Side-chain preferences of a minibinder against an archaeal TusA family sulfurtransferase

The target was a sulfurtransferase of the TusA family from Archaea.

Target sequence: MTEHKLDITGKICPYCLLLVRKKVKTISSGDKLVVMTDHPPAATDTIPHDMKKQGNDISSEKVEPGLWKLIITKK

Starting minibinder sequence: MDLDLLEIFAEMVMDDKGDPRARRLAAKLRDLVRSGDPSYWDVAQRLAEAMKDKDPIYYRIGKTILENLERERNQ

Here is the predicted structure of the unmutated complex.
């Protein structure tokens, strides 16, 4: 299991989800991807929606006002 | 403009287990983008519209990508 990081702060939809999907394609099954975003709809709706459809595990945590940490585990 | 975004969008629809007709159209879009065939534009419009009643999140993603590409083509 390897942990990868992606900082997409400053990005808005649709780029947030598309950048996450692009990064997920480069990692191996069982790896974790830690995503930092400051765009609330991406953090709470768009990225979780798509990751769950792909069968990946995802958690979302607001770590500061306006900043979310998403942890994705690639299946 | 980033045609990779259209390819990622096509893969999103192909990964969705919903509408087989939409998945076939998405496969066509991906092939056209990969080959550099300019027909990808019309197929991408059809794919985004096909998502309107199936997945409103994917519909908005597809429409936003196309709007951004149209802006760049008109510059």
């Amino acid at each position: 299991m390897t942990e990868h990081k992606l900082d997409i702060t400053g990005k808005i939809c649709p780029y947030c989800l598309l950048l996450v999907r692009k990064k997920v394609k480069t990692i191996s099954s069982g790896d974790k991807l830690v995503v930092m975003t400051d765009h609330p709809p991406a953090a709470t709706d768009t990225i979780p929606h798509d990751m769950k459809k792909q069968g990946n595990d995802i958690s979302s945590e607001k770590v500061e006002p306006g900043l979310w940490k998403l942890i994705i585990t690639k299946k | 403009m980033d045609l990779d975004l259209l390819e990622i969008f096509a893969e999103m629809v192909m990964d969705d287990k919903g509408d087989p007709r939409a998945r076939r159209l998405a496969a066509k879009l991906r092939d056209l983008v990969r080959s550099g065939d300019p027909s990808y534009w019309d197929v991408a419009q059809r794919l985004a519209e096909a998502m309107k009643d199936k997945d409103p999140i994917y519909y908005r993603i597809g429409k936003t990508i196309l709007e951004n590409l149209e802006r760049e083509r008109n510059q």

All structures were computed, and every effect on binding is a prediction drawn from them, not a measurement.

The first mutant carried Y58V in binder helix 4, where Tyr58 hydrogen-bonded to target Asp50 and lay against target Lys53. It ranked lower than the starting design, which remained the running best. The mutant could not be placed reliably on the target, plausibly because valine has neither the reach nor the hydroxyl of tyrosine.

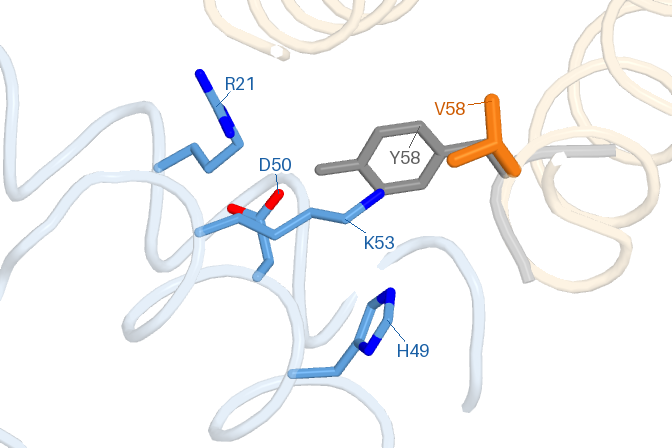
Y58V laid onto the earlier pose, with the old side chain in gray, the new one in orange, and target Arg21, His49, Asp50 and Lys53 in blue. Dashes in these pictures mark polar contacts in a single prediction; the text follows the consensus of the predictions, so the two can differ.

In binder helix 1, D4E lengthened an aspartate that formed a salt bridge with target Lys22. This mutant scored above the starting design and became the running best. Glu4 kept the bridge and also rested against target Leu18 and Lys22, suggesting that the extra methylene added packing without sacrificing the charge pair.

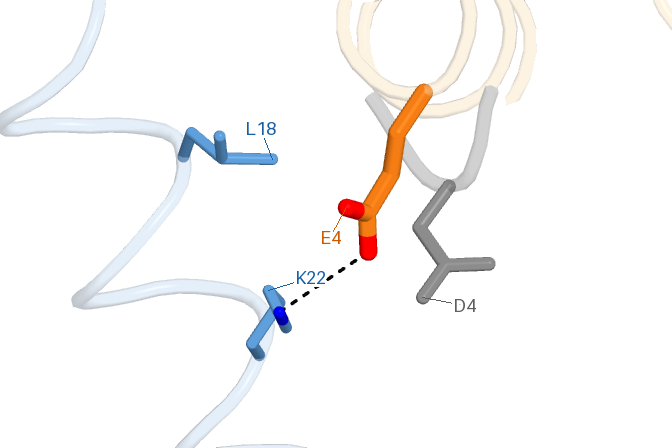
D4E beside target Leu18 and Lys22.

Y58H put a smaller ring in place of Tyr58, which now touched target His49, Asp50 and Lys53 and still hydrogen-bonded to Asp50. The mutation was predicted to impair binding and was dropped. Histidine preserved the hydrogen bond but none of the packing, so the larger ring probably mattered in its own right.

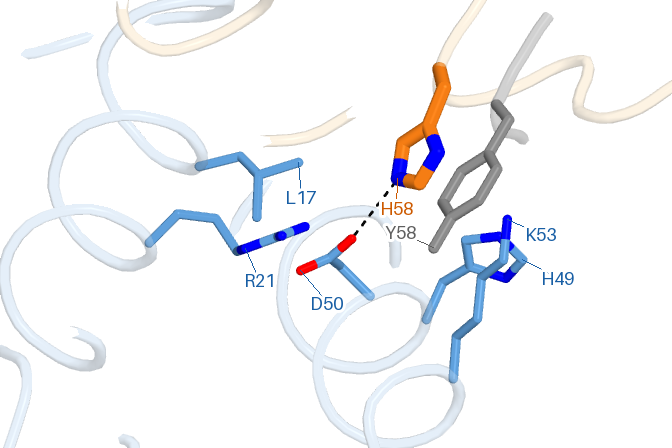
Y58H among target Leu17, Arg21, His49, Asp50 and Lys53.

The neighboring binder residue, Ile57, lay against target Thr46 and His49, and I57Q made it polar. By the model, this mutant was less likely to bind than the running best. Gln57 found no stable partner and the binder shifted, as might be expected if a nonpolar contact here helped to seat helix 4.

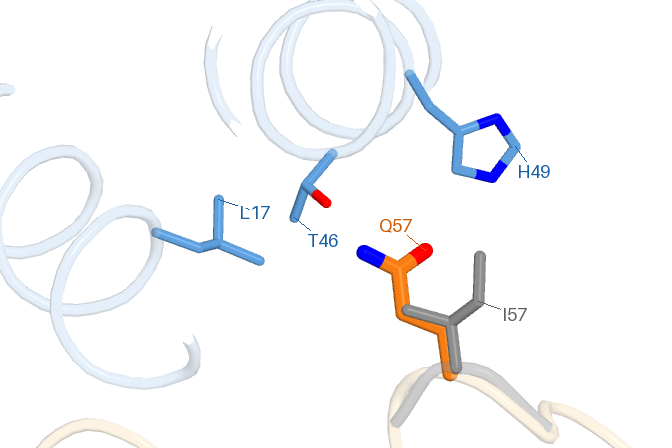
I57Q near target Leu17, Thr46 and His49, with the old binder laid onto the new pose.

D55H altered a binder loop in which Asp55 touched and hydrogen-bonded to target His49 while forming a salt bridge with target Lys53. The mutant ranked far lower, and no dependable bound arrangement emerged. A bulkier, largely neutral histidine presumably could not replace a carboxylate that served both partners.

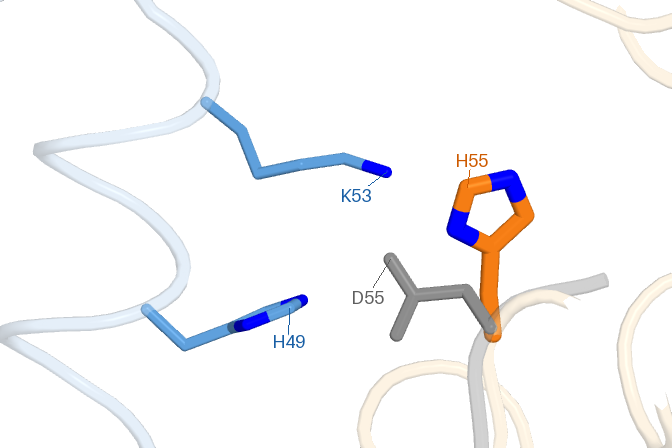
D55H laid onto the earlier pose, beside target His49 and Lys53.

E11I exchanged Glu11 of binder helix 1, the salt-bridge partner of target Lys25, for a branched hydrophobic residue. It was predicted to impair binding severely. The binder's position became uncertain, leaving the lost charge pair as a likely but unconfirmed cause.

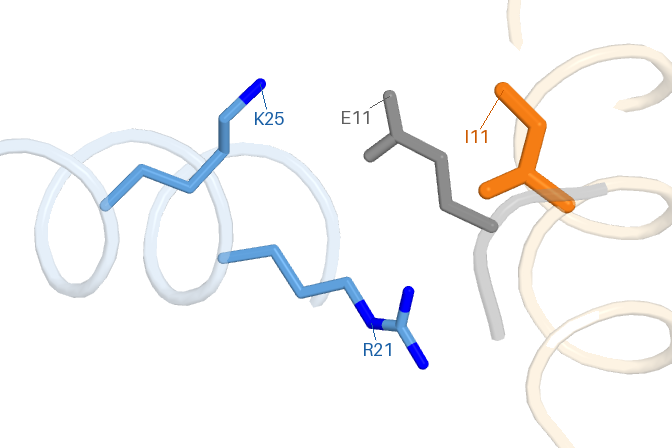
E11I with target Arg21 and Lys25.

With E4L, leucine replaced the binder glutamate that lay along target Leu18 and paired with target Lys22. The mutant scored below the running best and gave no trustworthy pose. Since leucine offers nonpolar surface but no charge, the salt bridge seemed to be an important part of what Glu4 supplied.

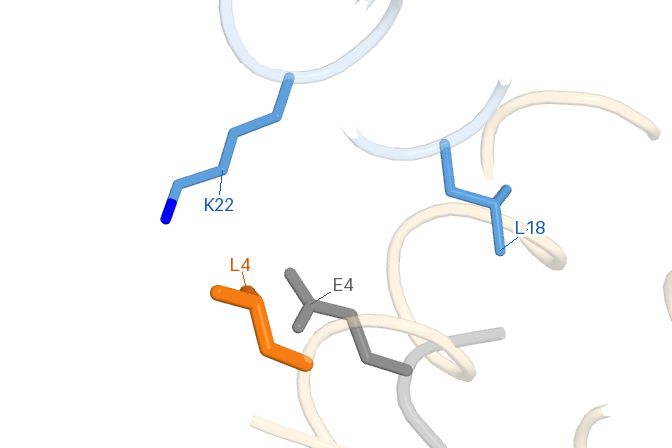
E4L next to target Leu18 and Lys22.

One residue along the helix, L5K introduced a charge where Leu5 contacted target Pro14, Tyr15 and Leu18. This mutant ranked lower and was set aside. Lys5 still reached Tyr15 and Leu18 but not Pro14, and binder Glu4 lost its packing. A charged amine was probably a poor match for this largely nonpolar patch.

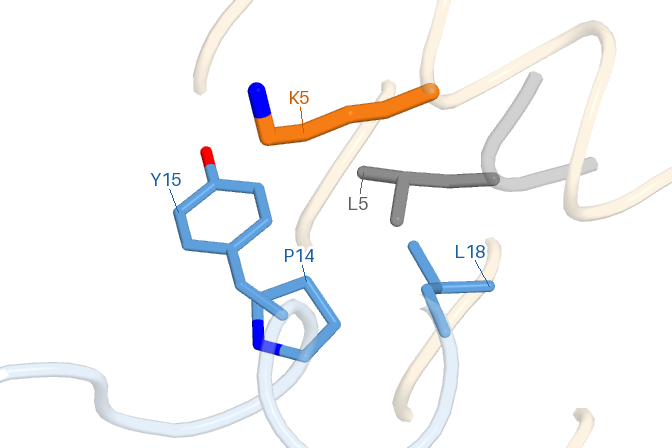
L5K facing target Pro14, Tyr15 and Leu18.

D15E extended Asp15 of binder helix 1, which formed a salt bridge with target Arg21. The mutant scored about level with the running best, which was retained. Glu15 made the same bridge, so the flexible arginine apparently accommodated either length of acid.

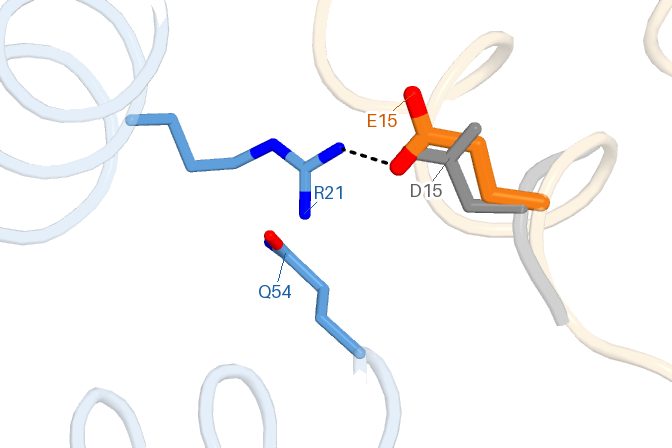
D15E with target Arg21 and Gln54.

Y58L substituted an aliphatic side chain for the binder tyrosine that sat against target His49, Asp50 and Lys53. The model made this mutant far less likely to bind and could not settle on a pose. Together with the valine and histidine results, this suggested that the site needed both a large ring and a hydrogen bond to Asp50.

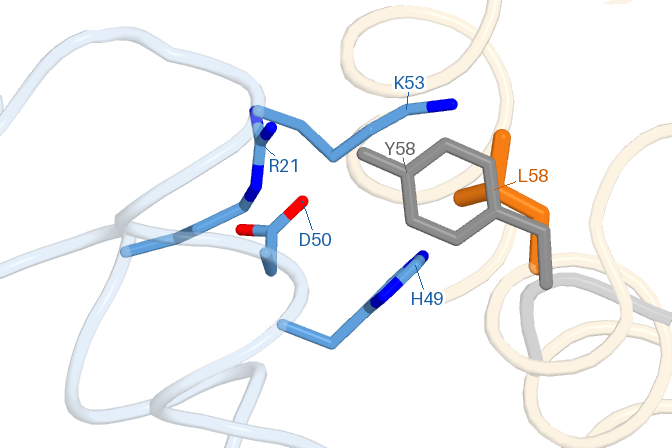
Y58L laid onto the earlier pose, among target Arg21, His49, Asp50 and Lys53.

Further along binder helix 4, N68R replaced an asparagine that touched target Pro14 and Tyr15 and hydrogen-bonded to the latter. The mutation was predicted to improve binding and was carried forward with D4E. Arg68 likewise touched and hydrogen-bonded to Tyr15, so the contacts did not explain the gain.

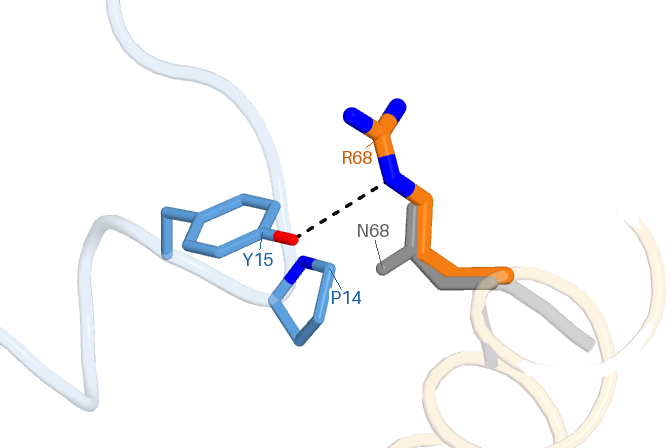
N68R beside target Pro14 and Tyr15.

L5Y placed an aromatic ring where binder Leu5 met target Pro14, Tyr15 and Leu18. Ranking higher, this mutant became the running best. Tyr5 lay against Tyr15 and Leu18, while binder Met1 settled onto Pro14 and Tyr15. The broad ring may have covered this patch better, although the new Met1 contacts could also have contributed.

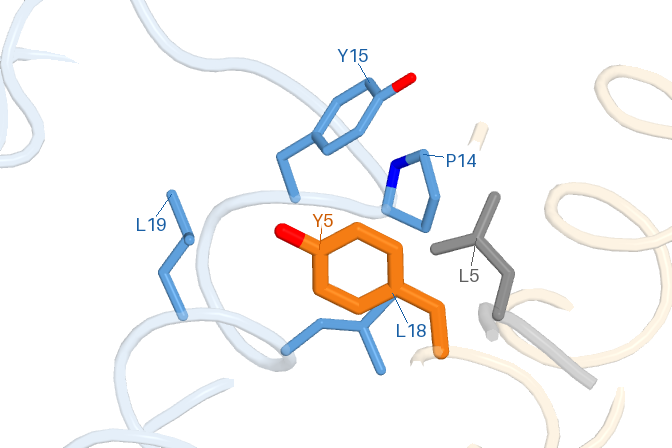
L5Y with target Pro14, Tyr15, Leu18 and Leu19.

I8D put an acid into binder helix 1 in place of Ile8, which nestled among target Leu18, Arg21 and Lys22. The mutant scored below the running best. Asp8 touched only Lys22, with which it formed a salt bridge, and that pairing apparently did not repay the loss of nonpolar contact with Leu18 and Arg21.

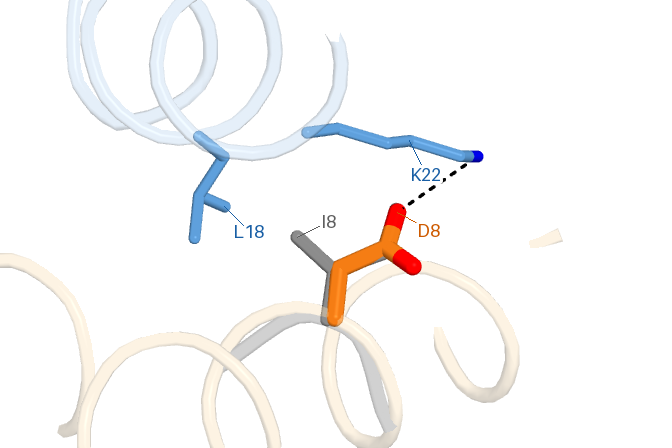
I8D near target Leu18 and Lys22, with the old binder laid onto the new pose.

Y5V shrank the binder side chain that spanned target Tyr15 and Leu18. A large impairment of binding was predicted. Val5 reached only Leu18, and binder Ile61 and Thr64 both lost contact with target Pro14. Valine was probably too short to cover the patch as leucine and tyrosine had.

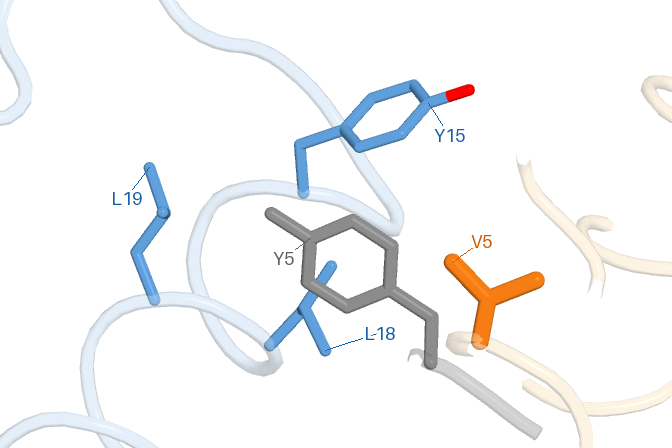
Y5V facing target Tyr15, Leu18 and Leu19.

D55A removed the carboxylate that linked the binder loop to target His49 and Lys53. This mutant scored far below the running best. Ala55 held no lasting contact and the binder moved. Because alanine is small, the result pointed to the missing acid, more than to crowding, as the problem at this position.

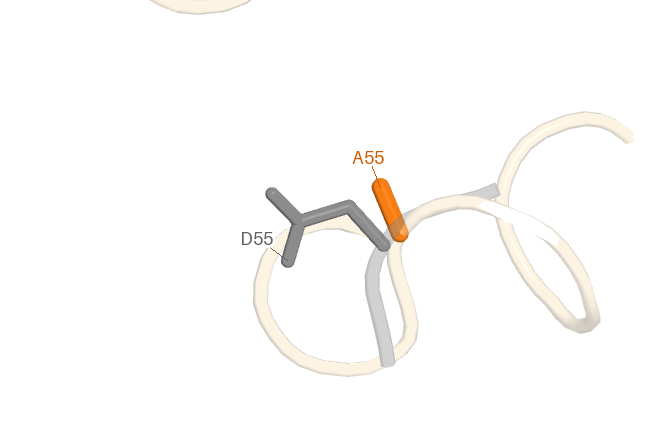
D55A, with the old binder laid onto the new pose and no target residue close enough to be drawn.

D55Y replaced the same aspartate, the partner of target His49 and Lys53, with a large residue capable of hydrogen bonding. By the model, binding became far less likely. The pose again shifted and Tyr55 had no consistent partner, suggesting that a hydroxyl on a ring was no substitute for a compact negative charge.

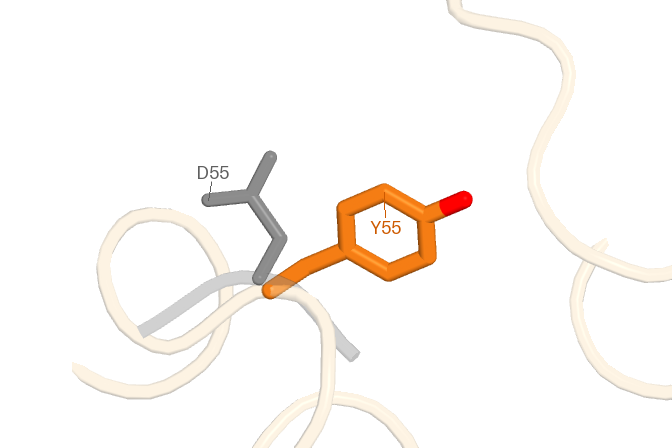
D55Y, with the old binder laid onto the new pose and no target residue within drawing range.

I57Q was tested again, now in the design carrying Glu4, Tyr5 and Arg68, where Ile57 rested on target His49. Here it ranked far lower than the running best. Gln57 only grazed target Thr46 in a displaced pose, supporting the inference that a nonpolar residue helped to hold this end of the helix.

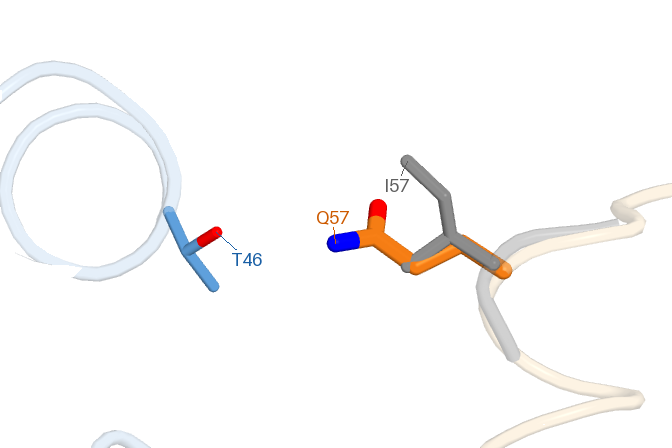
I57Q near target Thr46, with the old binder laid onto the new pose.

R68W introduced an indole where binder Arg68 now lay against target Pro14 and Tyr15 and hydrogen-bonded to the backbone of target Cys13. The mutation was predicted to impair binding greatly. Trp68 contacted target Tyr15 and Leu18, while binder Met1 and Tyr5 both lost Tyr15. The rigid ring may have intruded on a patch those residues already occupied.

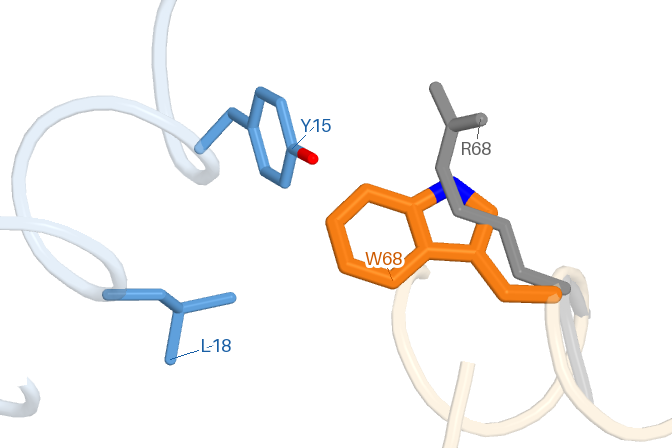
R68W beside target Tyr15 and Leu18, with the old binder laid onto the new pose.

R68V exchanged the same arginine, with its contacts to target Cys13, Pro14 and Tyr15, for a small nonpolar residue. The mutant scored above the running best and replaced it. Val68 only brushed Pro14 and Tyr15, so direct contacts did not account for the gain, though a hydrogen bond here appeared dispensable.

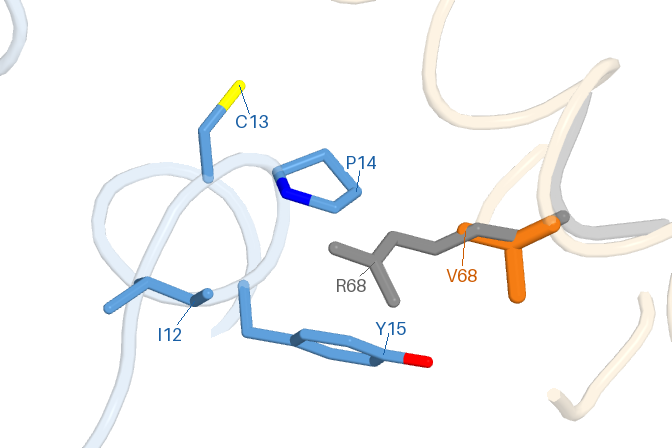
R68V with target Ile12, Cys13, Pro14 and Tyr15.

The best design overall thus differed from the start by D4E, L5Y and N68V. It ranked far higher than the starting design, and its interface was modeled with confidence.

Final sequence: MDLEYLEIFAEMVMDDKGDPRARRLAAKLRDLVRSGDPSYWDVAQRLAEAMKDKDPIYYRIGKTILEVLERERNQ

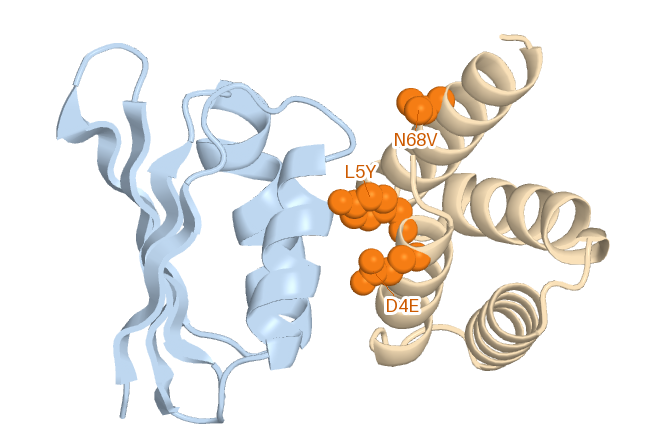
The final complex, with the target in pale blue, the binder in pale orange, and the side chains changed by D4E, L5Y and N68V as orange spheres.

Taken together, the predictions favored a binder that covered the nonpolar patch at target Pro14, Tyr15 and Leu18 and met the nearby basic residues with acids. On binder helix 1, this meant a large uncharged residue at position 5, where tyrosine was the best tried, and hydrophobic isoleucine at position 8. It also meant glutamate at positions 4 and 11, for target Lys22 and Lys25 respectively, and either acid at position 15 for target Arg21. Against target His49, Asp50 and Lys53, the favored binder residues were acidic Asp55, nonpolar Ile57, and Tyr58 with both its ring and its hydroxyl. Position 68 did best with a small valine that made little contact.

The predictions argued against removing the acid at binder positions 4, 11 or 55, placing a charge at 5 or 8, shrinking 5 or 58, making 57 polar, or putting a bulky ring at 68.